User: The target is a TNase-like domain-containing protein, and its site mixes hydrophobic side chains with acids and lysines. How can a nanobody cover the former while satisfying the charges?

Target: MYEYKCDITRVVDGDTVDAEIDLGFDIIFKSRIRLYGIDTPESRTSNKDEKARGKLAAKFLSDSILHADNIVVQTKLDKKGKFGRVLGVIVADDVDLNQALIDNYHAVPYTGQSKTLTAQMHQKNKEKLLELGKYEEVTD

Starting nanobody: EVQLVESGGGLVQAGGSLRLSCAASGSISKPPNMGWYRQAPGKQRVVVASIDLGGTANYSNSVKGRFTISRDNAKNTVYLQMNSLKPEDTAVYYCWLKTLRGEEYWGQGTQVTVSS

Backbone model:
């Protein structure tokens, strides 16, 4: 596992960011980072309810990054996936943001399990967000 | 180890205003959510207002337009400005916050009483 200072240039989705990764020796590697081991609701879907929760996840991540003094990416030693993305854990001021998204009901742990199980986990997060008043169901 | 210190409760006449504040102390890391709940006599504790780290606020319908929540991220302090108070706003008001690690903390509560 390698750790690099980085600047997050854009939050693409609740589990995806664009970053400038400092490799040292004045080398900056521009790459998209997929947050390892988690899944967030899709923010680019026609499902209005899922889209709204995806935007909440993205906002949580963006706010956490904006207010952080120091951000590093802990890369997994795996090669880039077929989509040319780095897999990693974003650590902001020594806090694992991948885990923070889970702990705040914006993400679920993801290890490649079925779509059905993943959907059930997201439904439980939705119920928690409703209970906490952080989310209201989207109606037309 | 997080301690929430509330102030600003009391007795006020209908139509009046109060400002609640709650300072978080201890070892916490930029709580993503802070807010206020209230519990009226004989009722369950319900959310009044919440505010996230970026300053986006949410309000219950019963207080929209009358209450304003704000936070000072440098001091980890949350405020509730309560205007146009009504007797139905009478309750114990509880400060709460949620940490990045998902931990929830509650204040001991402060009484707000609105006389008609």
């Amino acid at each position: 596992m390698y750790e690099y200072k980085c600047d997050i240039t854009r939050v693409v989705d609740g589990d995806t960011v664009d970053a400038e990764i400092d490799l040292g020796f004045d080398i900056i590697f521009k790459s998209r980072i997929r947050l390892y081991g988690i899944d967030t609701p899709e923010s680019r879907t026609s499902n209005k309810d899922e889209k709204a929760r995806g935007k909440l996840a993205a906002k949580f991540l963006s706010d956490s990054i904006l207010h952080a003094d120091n951000i590093v990416v802990q890369t997994k030693l795996d090669k880039k996936g077929k989509f040319g993305r780095v897999l990693g854990v974003i650590v902001a001021d020594d806090v694992d943001l991948n885990q923070a998204l889970i702990d705040n009901y914006h993400a679920v742990p993801y290890t490649g399990q079925s779509k059905t199980l993943t959907a059930q986990m997201h439904q439980k997060n939705k119920e928690k967000l409703l209970e906490l008043g952080k989310y209201e169901e989207v109606t037309d | 180890e997080v301690q929430l210190v509330e102030s600003g409760g009391g007795l006020v006449q209908a139509g009046g205003s109060l400002r609640l504040s709650c300072a978080a102390s201890g070892s916490i890391s930029k709580p993503p959510n802070m807010g206020w709940y209230r519990q009226a006599p004989g009722k369950q504790r319900v959310v009044v207002a919440s505010i996230d780290l970026g300053g986006t606020a949410n309000y219950s319908n019963s207080v929209k337009g009358r209450f304003t929540i704000s936070r000072d991220n440098a001091k980890n302090t949350v405020y509730l400005q309560m205007n146009s108070l009504k007797p139905e706003d009478t309750a114990v008001y509880y400060c709460w916050l949620k940490t990045l690690r998902g931990e929830e903390y509650w204040g001991q509560g402060t009484q707000v009483t609105v006389s008609s």

Advisor: Each design tests nanobody edits against the parent, the best design so far. All structures and outcomes are computed, and none is confirmed by experiment.

User: What about S50R with R101V? Ser50 hydrogen-bonds to target Lys134; Arg101 grazes target Asp94, Val95 and Asp103.

Advisor: The pair is predicted to bind much worse, with no reliable placement. Arginine at 50 may repel target Lys134.

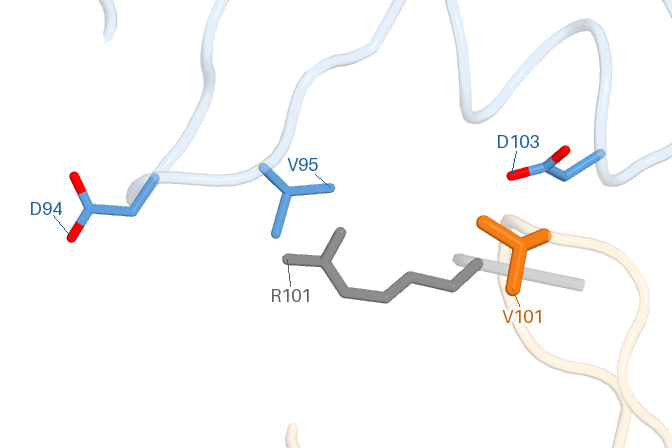
R101V overlaid on the parent's pose near target Asp94, Val95 and Asp103, with the old side chain gray, the new orange and target residues blue. These views use one predicted model apiece and draw its polar contacts as dashes; only those that persist from model to model count as bonds in the text.

User: And S50W with L100N? Ser50 bonds to target Lys134, while Leu100 rests against target Phe60, Val95 and Ala100, its backbone bonding to Asn104.

Advisor: A large predicted loss follows, and the pose is uncertain. Tryptophan may be too bulky, and asparagine too polar for that hydrophobic patch.

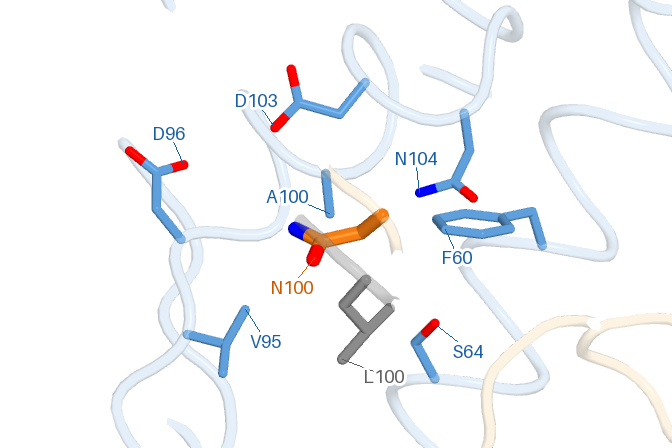
L100N overlaid on the parent's pose near target Phe60, Val95 and Ala100.

User: Suppose S50R, beside target Lys134, comes with G54R? Gly54's backbone hydrogen-bonds to target Asp63.

Advisor: The calculation strongly disfavors this and settles on no dependable pose. Two long cations replacing small residues could crowd CDR2.

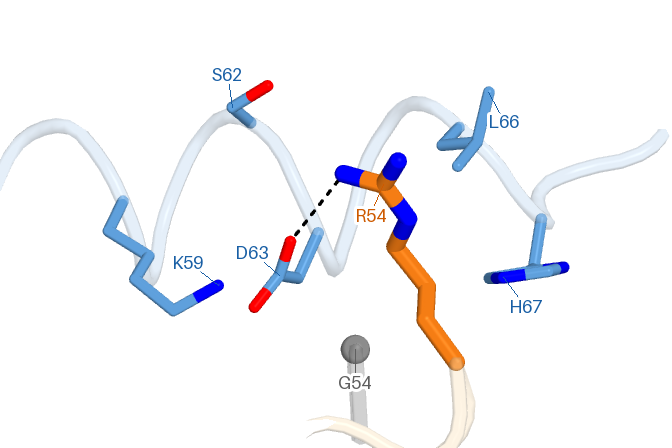
G54R near target Lys59, Asp63 and His67.

User: How about I51Y with L100W? Ile51 brushes target Lys134; Leu100 covers the hydrophobic patch.

Advisor: Predicted affinity is far lower, with the contacts unresolved. Tryptophan is hydrophobic but perhaps oversized, and tyrosine might disturb CDR2.

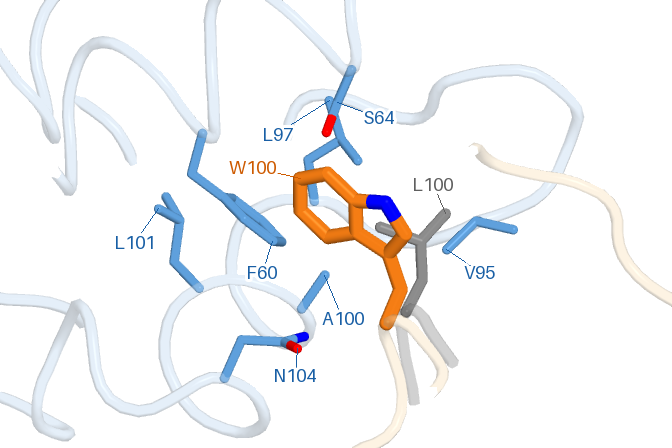
L100W overlaid on the parent's pose near target Phe60, Val95 and Leu97.

User: T56E with L100N? Thr56 hydrogen-bonds to target Lys59, and Leu100 occupies the patch.

Advisor: This is predicted to weaken binding greatly, leaving no trustworthy pose. Glutamate could in principle pair with lysine, but losing leucine's nonpolar surface may outweigh that.

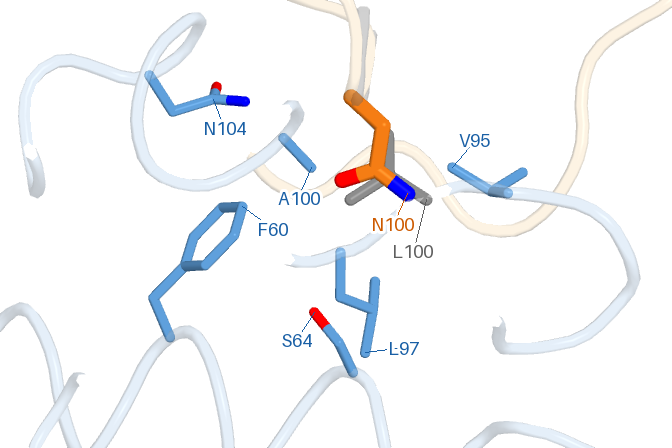
L100N overlaid on the parent's pose near target Phe60, Leu97 and Asn104.

User: What of S29D with D52E? Ser29 skims target Val95; Asp52 forms a salt bridge with target Lys59, close to Asp63.

Advisor: It is predicted to bind worse, and its placement is doubtful. Either new acid might approach a target carboxylate too closely.

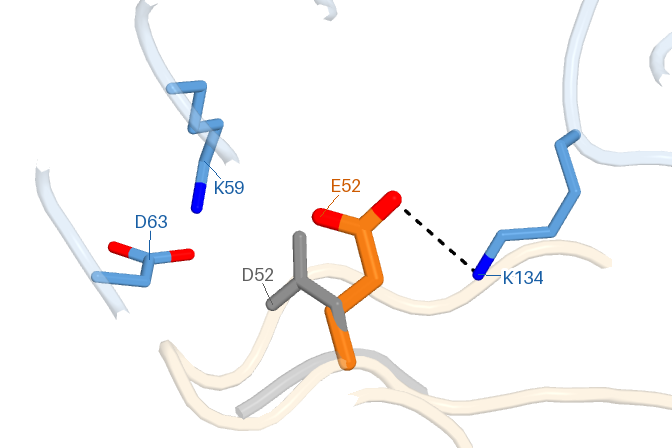
D52E near target Lys59, Asp63 and Lys134.

User: And P31I with N33D? Pro31 has no consistent target contact; Asn33 lies against target Lys134 and hydrogen-bonds to it.

Advisor: This is a predicted gain, and both edits enter the parent. Asp33 forms a salt bridge with target Lys134, while nanobody Trp96 shifts from that lysine to target Leu132. Charge pairing is a plausible reason, though Ile31, still without a regular partner, could alter the loop's shape.

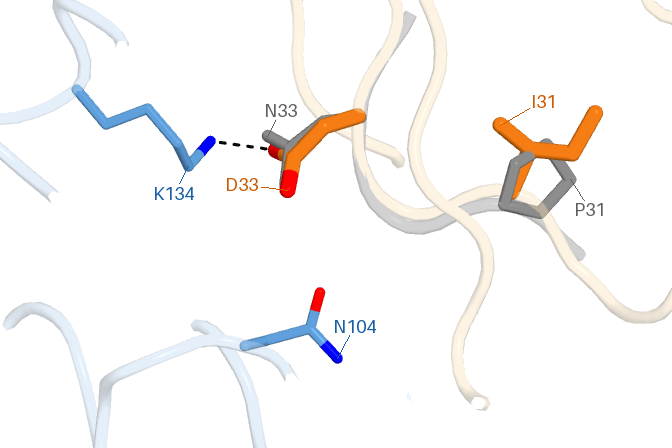
N33D and P31I with target Asn104 and Lys134.

User: How does L53I with L100F fare? Leu53 leans on target His67, and Leu100 on the patch.

Advisor: Predicted affinity is lower. Both positions keep their contacts, and Phe100 adds target Ser64. Nanobody Lys30 and Lys64 gain salt bridges to target Asp69 and Glu136, but nanobody Trp96 leaves target Leu132. The ring may shift the fit, so extra contacts need not help.

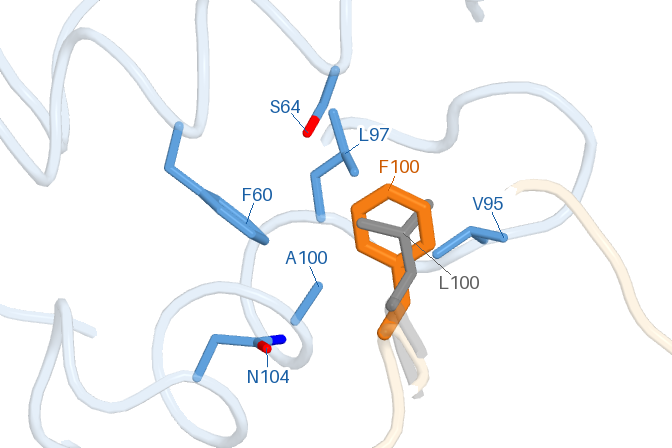
L100F near target Phe60, Ser64 and Val95.

User: L100T with R101M? Leu100 sits on the patch, with Arg101 just reaching target Asp94, Val95 and Asp103.

Advisor: The predicted loss is large, and no clear pose emerges. Threonine is probably too short and polar to replace leucine.

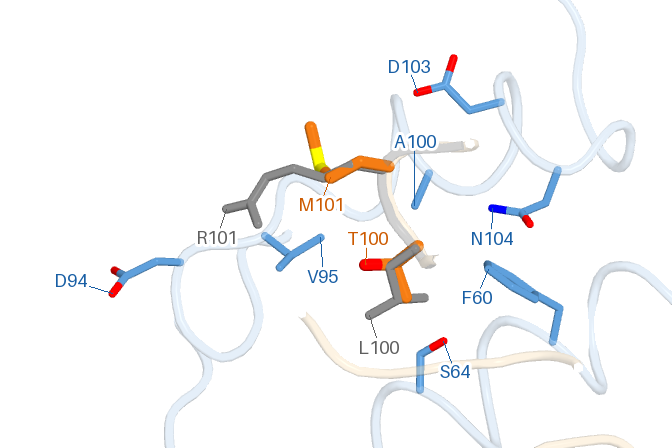
L100T and R101M near target Phe60, Val95 and Asp103.

User: What about P32V with K98M? Pro32 touches target Phe60; Lys98 lies against target Asn104 and Tyr105 and hydrogen-bonds to Asp103's backbone.

Advisor: This design is predicted to bind much better and becomes the parent. Val32 keeps target Phe60, Met98 keeps only target Tyr105, and nanobody Leu100 adds target Leu97. Methionine may cover the aromatic ring without the cost of burying a charge, while valine may relax CDR1. Their contributions cannot be separated.

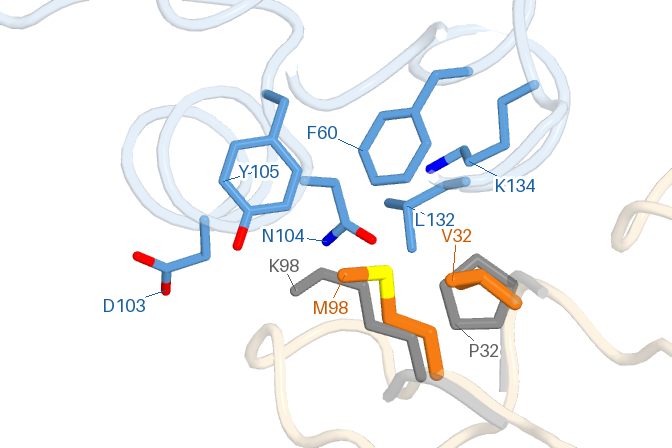
K98M and P32V near target Phe60, Asn104 and Tyr105.

User: And L53I with M98K? Leu53 now contacts target Asp63 and His67; Met98 meets target Tyr105.

Advisor: Predicted affinity falls sharply. Lys98 regains the bond to target Asp103 without the Tyr105 packing, Ile53 loses target Asp63, and nanobody Trp96 loses target Leu132. This fits a nonpolar preference at 98, although isoleucine's branching may also hurt.

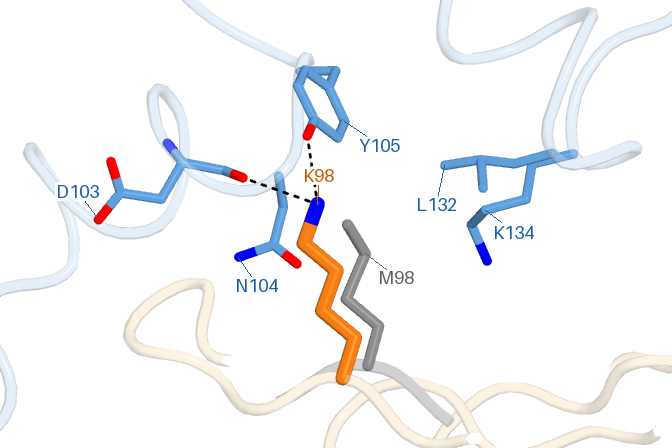
M98K near target Asp103, Tyr105 and Leu132.

User: G54H with L100E? Gly54 lightly touches target Lys59, Asp63 and His67; Leu100 covers the patch, including target Leu97.

Advisor: The pair is heavily disfavored by the calculation, with no credible placement. Burying a carboxylate is probably costly, and histidine may lack room.

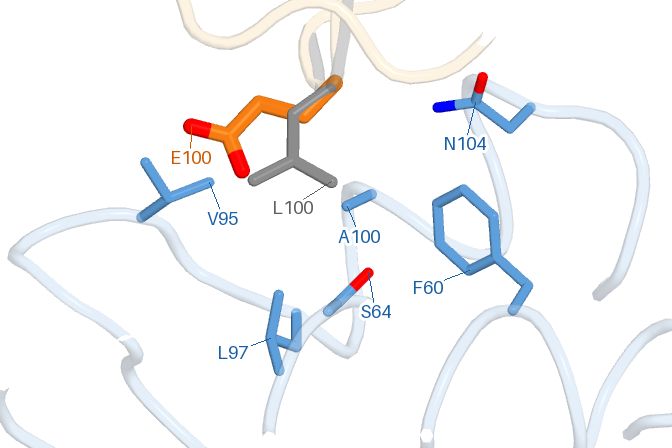
L100E overlaid on the parent's pose near target Phe60, Val95 and Leu97.

User: What of V32D with G54Q? Val32 rests on target Phe60; Gly54 skirts target Lys59, Asp63 and His67.

Advisor: Binding is predicted to be far weaker, and the pose is unreliable. Aspartate likely suits the aromatic face poorly, while glutamine could strain the glycine turn.

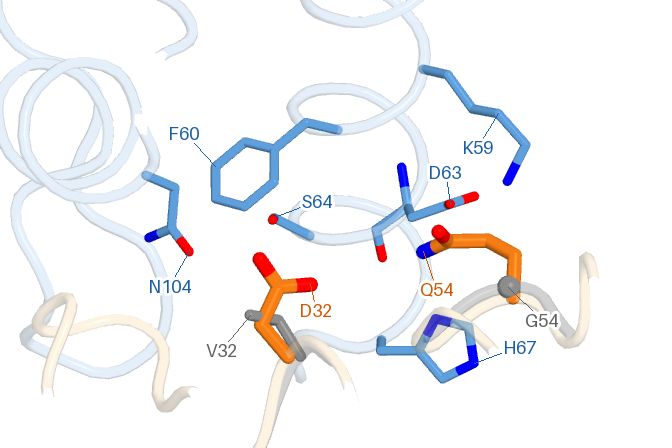
G54Q and V32D overlaid on the parent's pose near target Phe60, Asp63 and His67.

User: How about V32I with N58S? Val32 contacts target Phe60; Asn58 grazes target Gly133.

Advisor: The calculation disfavors this design. Both contacts persist, so they do not explain the loss.

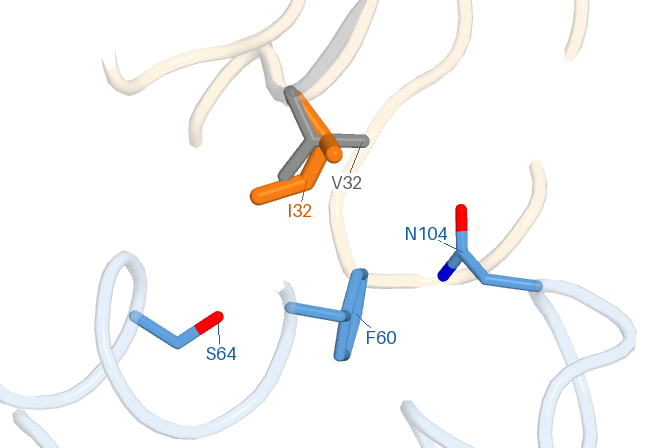
V32I near target Phe60, Ser64 and Asn104.

User: L53R with R101K? Leu53 lies against target Asp63 and His67; Arg101 brushes target Asp94, Val95 and Asp103.

Advisor: It is predicted to bind much worse. Arg53 keeps both contacts and hydrogen-bonds to target Ser64, Lys101 brushes only target Asp103, and nanobody Thr56 loses its bond to target Lys59. The longer side chain at 53 may displace CDR2.

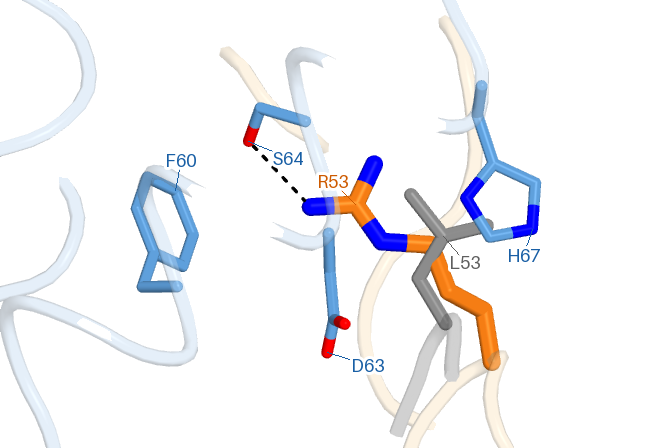
L53R near target Asp63, Ser64 and His67.

User: And D33E with D52G? Asp33 and Asp52 form salt bridges with target Lys134 and Lys59, respectively.

Advisor: A large predicted loss results. Glu33 still touches target Lys134, but both bridges disappear, along with nanobody Thr56's bond to target Lys59. Glutamate may overshoot its partner, and glycine, now without steady contact, may loosen the loop.

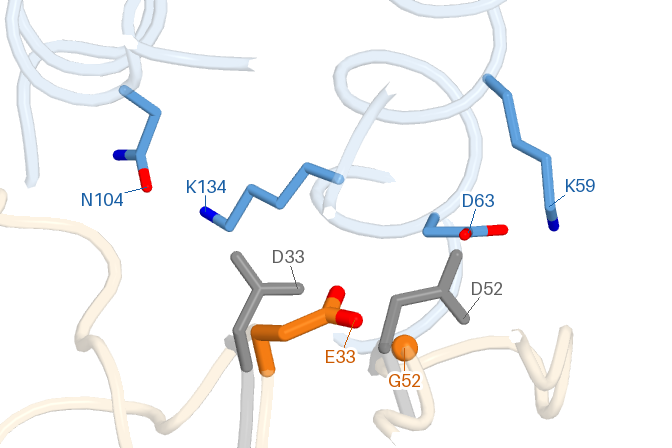
D33E and D52G near target Lys59, Asp63 and Lys134.

User: Which design is best overall?

Advisor: The one carrying P31I, P32V, N33D and K98M. It is predicted to bind much better than the start, with moderate confidence in its modelled interface.

Sequence: EVQLVESGGGLVQAGGSLRLSCAASGSISKIVDMGWYRQAPGKQRVVVASIDLGGTANYSNSVKGRFTISRDNAKNTVYLQMNSLKPEDTAVYYCWLMTLRGEEYWGQGTQVTVSS

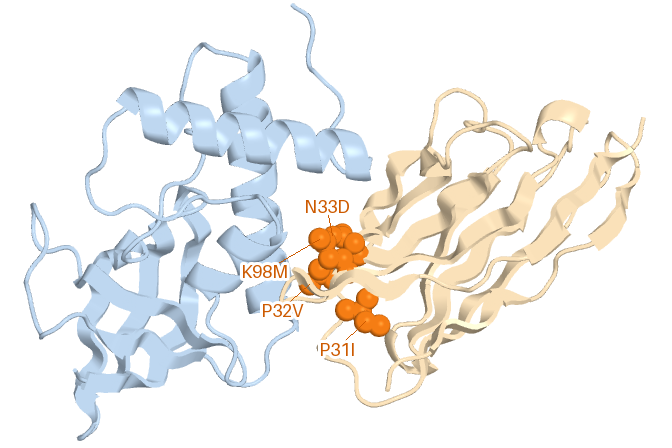
The whole complex, target pale blue and nanobody pale orange, with side chains changed from the start as orange spheres.

User: What does this target want from a binder?

Advisor: The predictions favor a nonpolar center of moderately sized side chains: Leu100 on target Phe60, Val95, Leu97 and Ala100, Val32 on target Phe60, and Met98 on target Tyr105. Nearby, Trp96 covers target Leu132, and Leu53 meets target Asp63 and His67.

Around that center, they favor short acids, Asp33 and Asp52, facing target Lys134 and Lys59. Nanobody Thr56 also bonds to target Lys59, and nanobody Lys30 pairs with target Asp93.

Because the edits come in pairs, preferences at single positions remain inferences. The predictions disfavor designs with polar or aromatic residues at nanobody position 100, bulk at 50 or 54, charge at 32, 53 or 98, or longer acids at 33 or 52.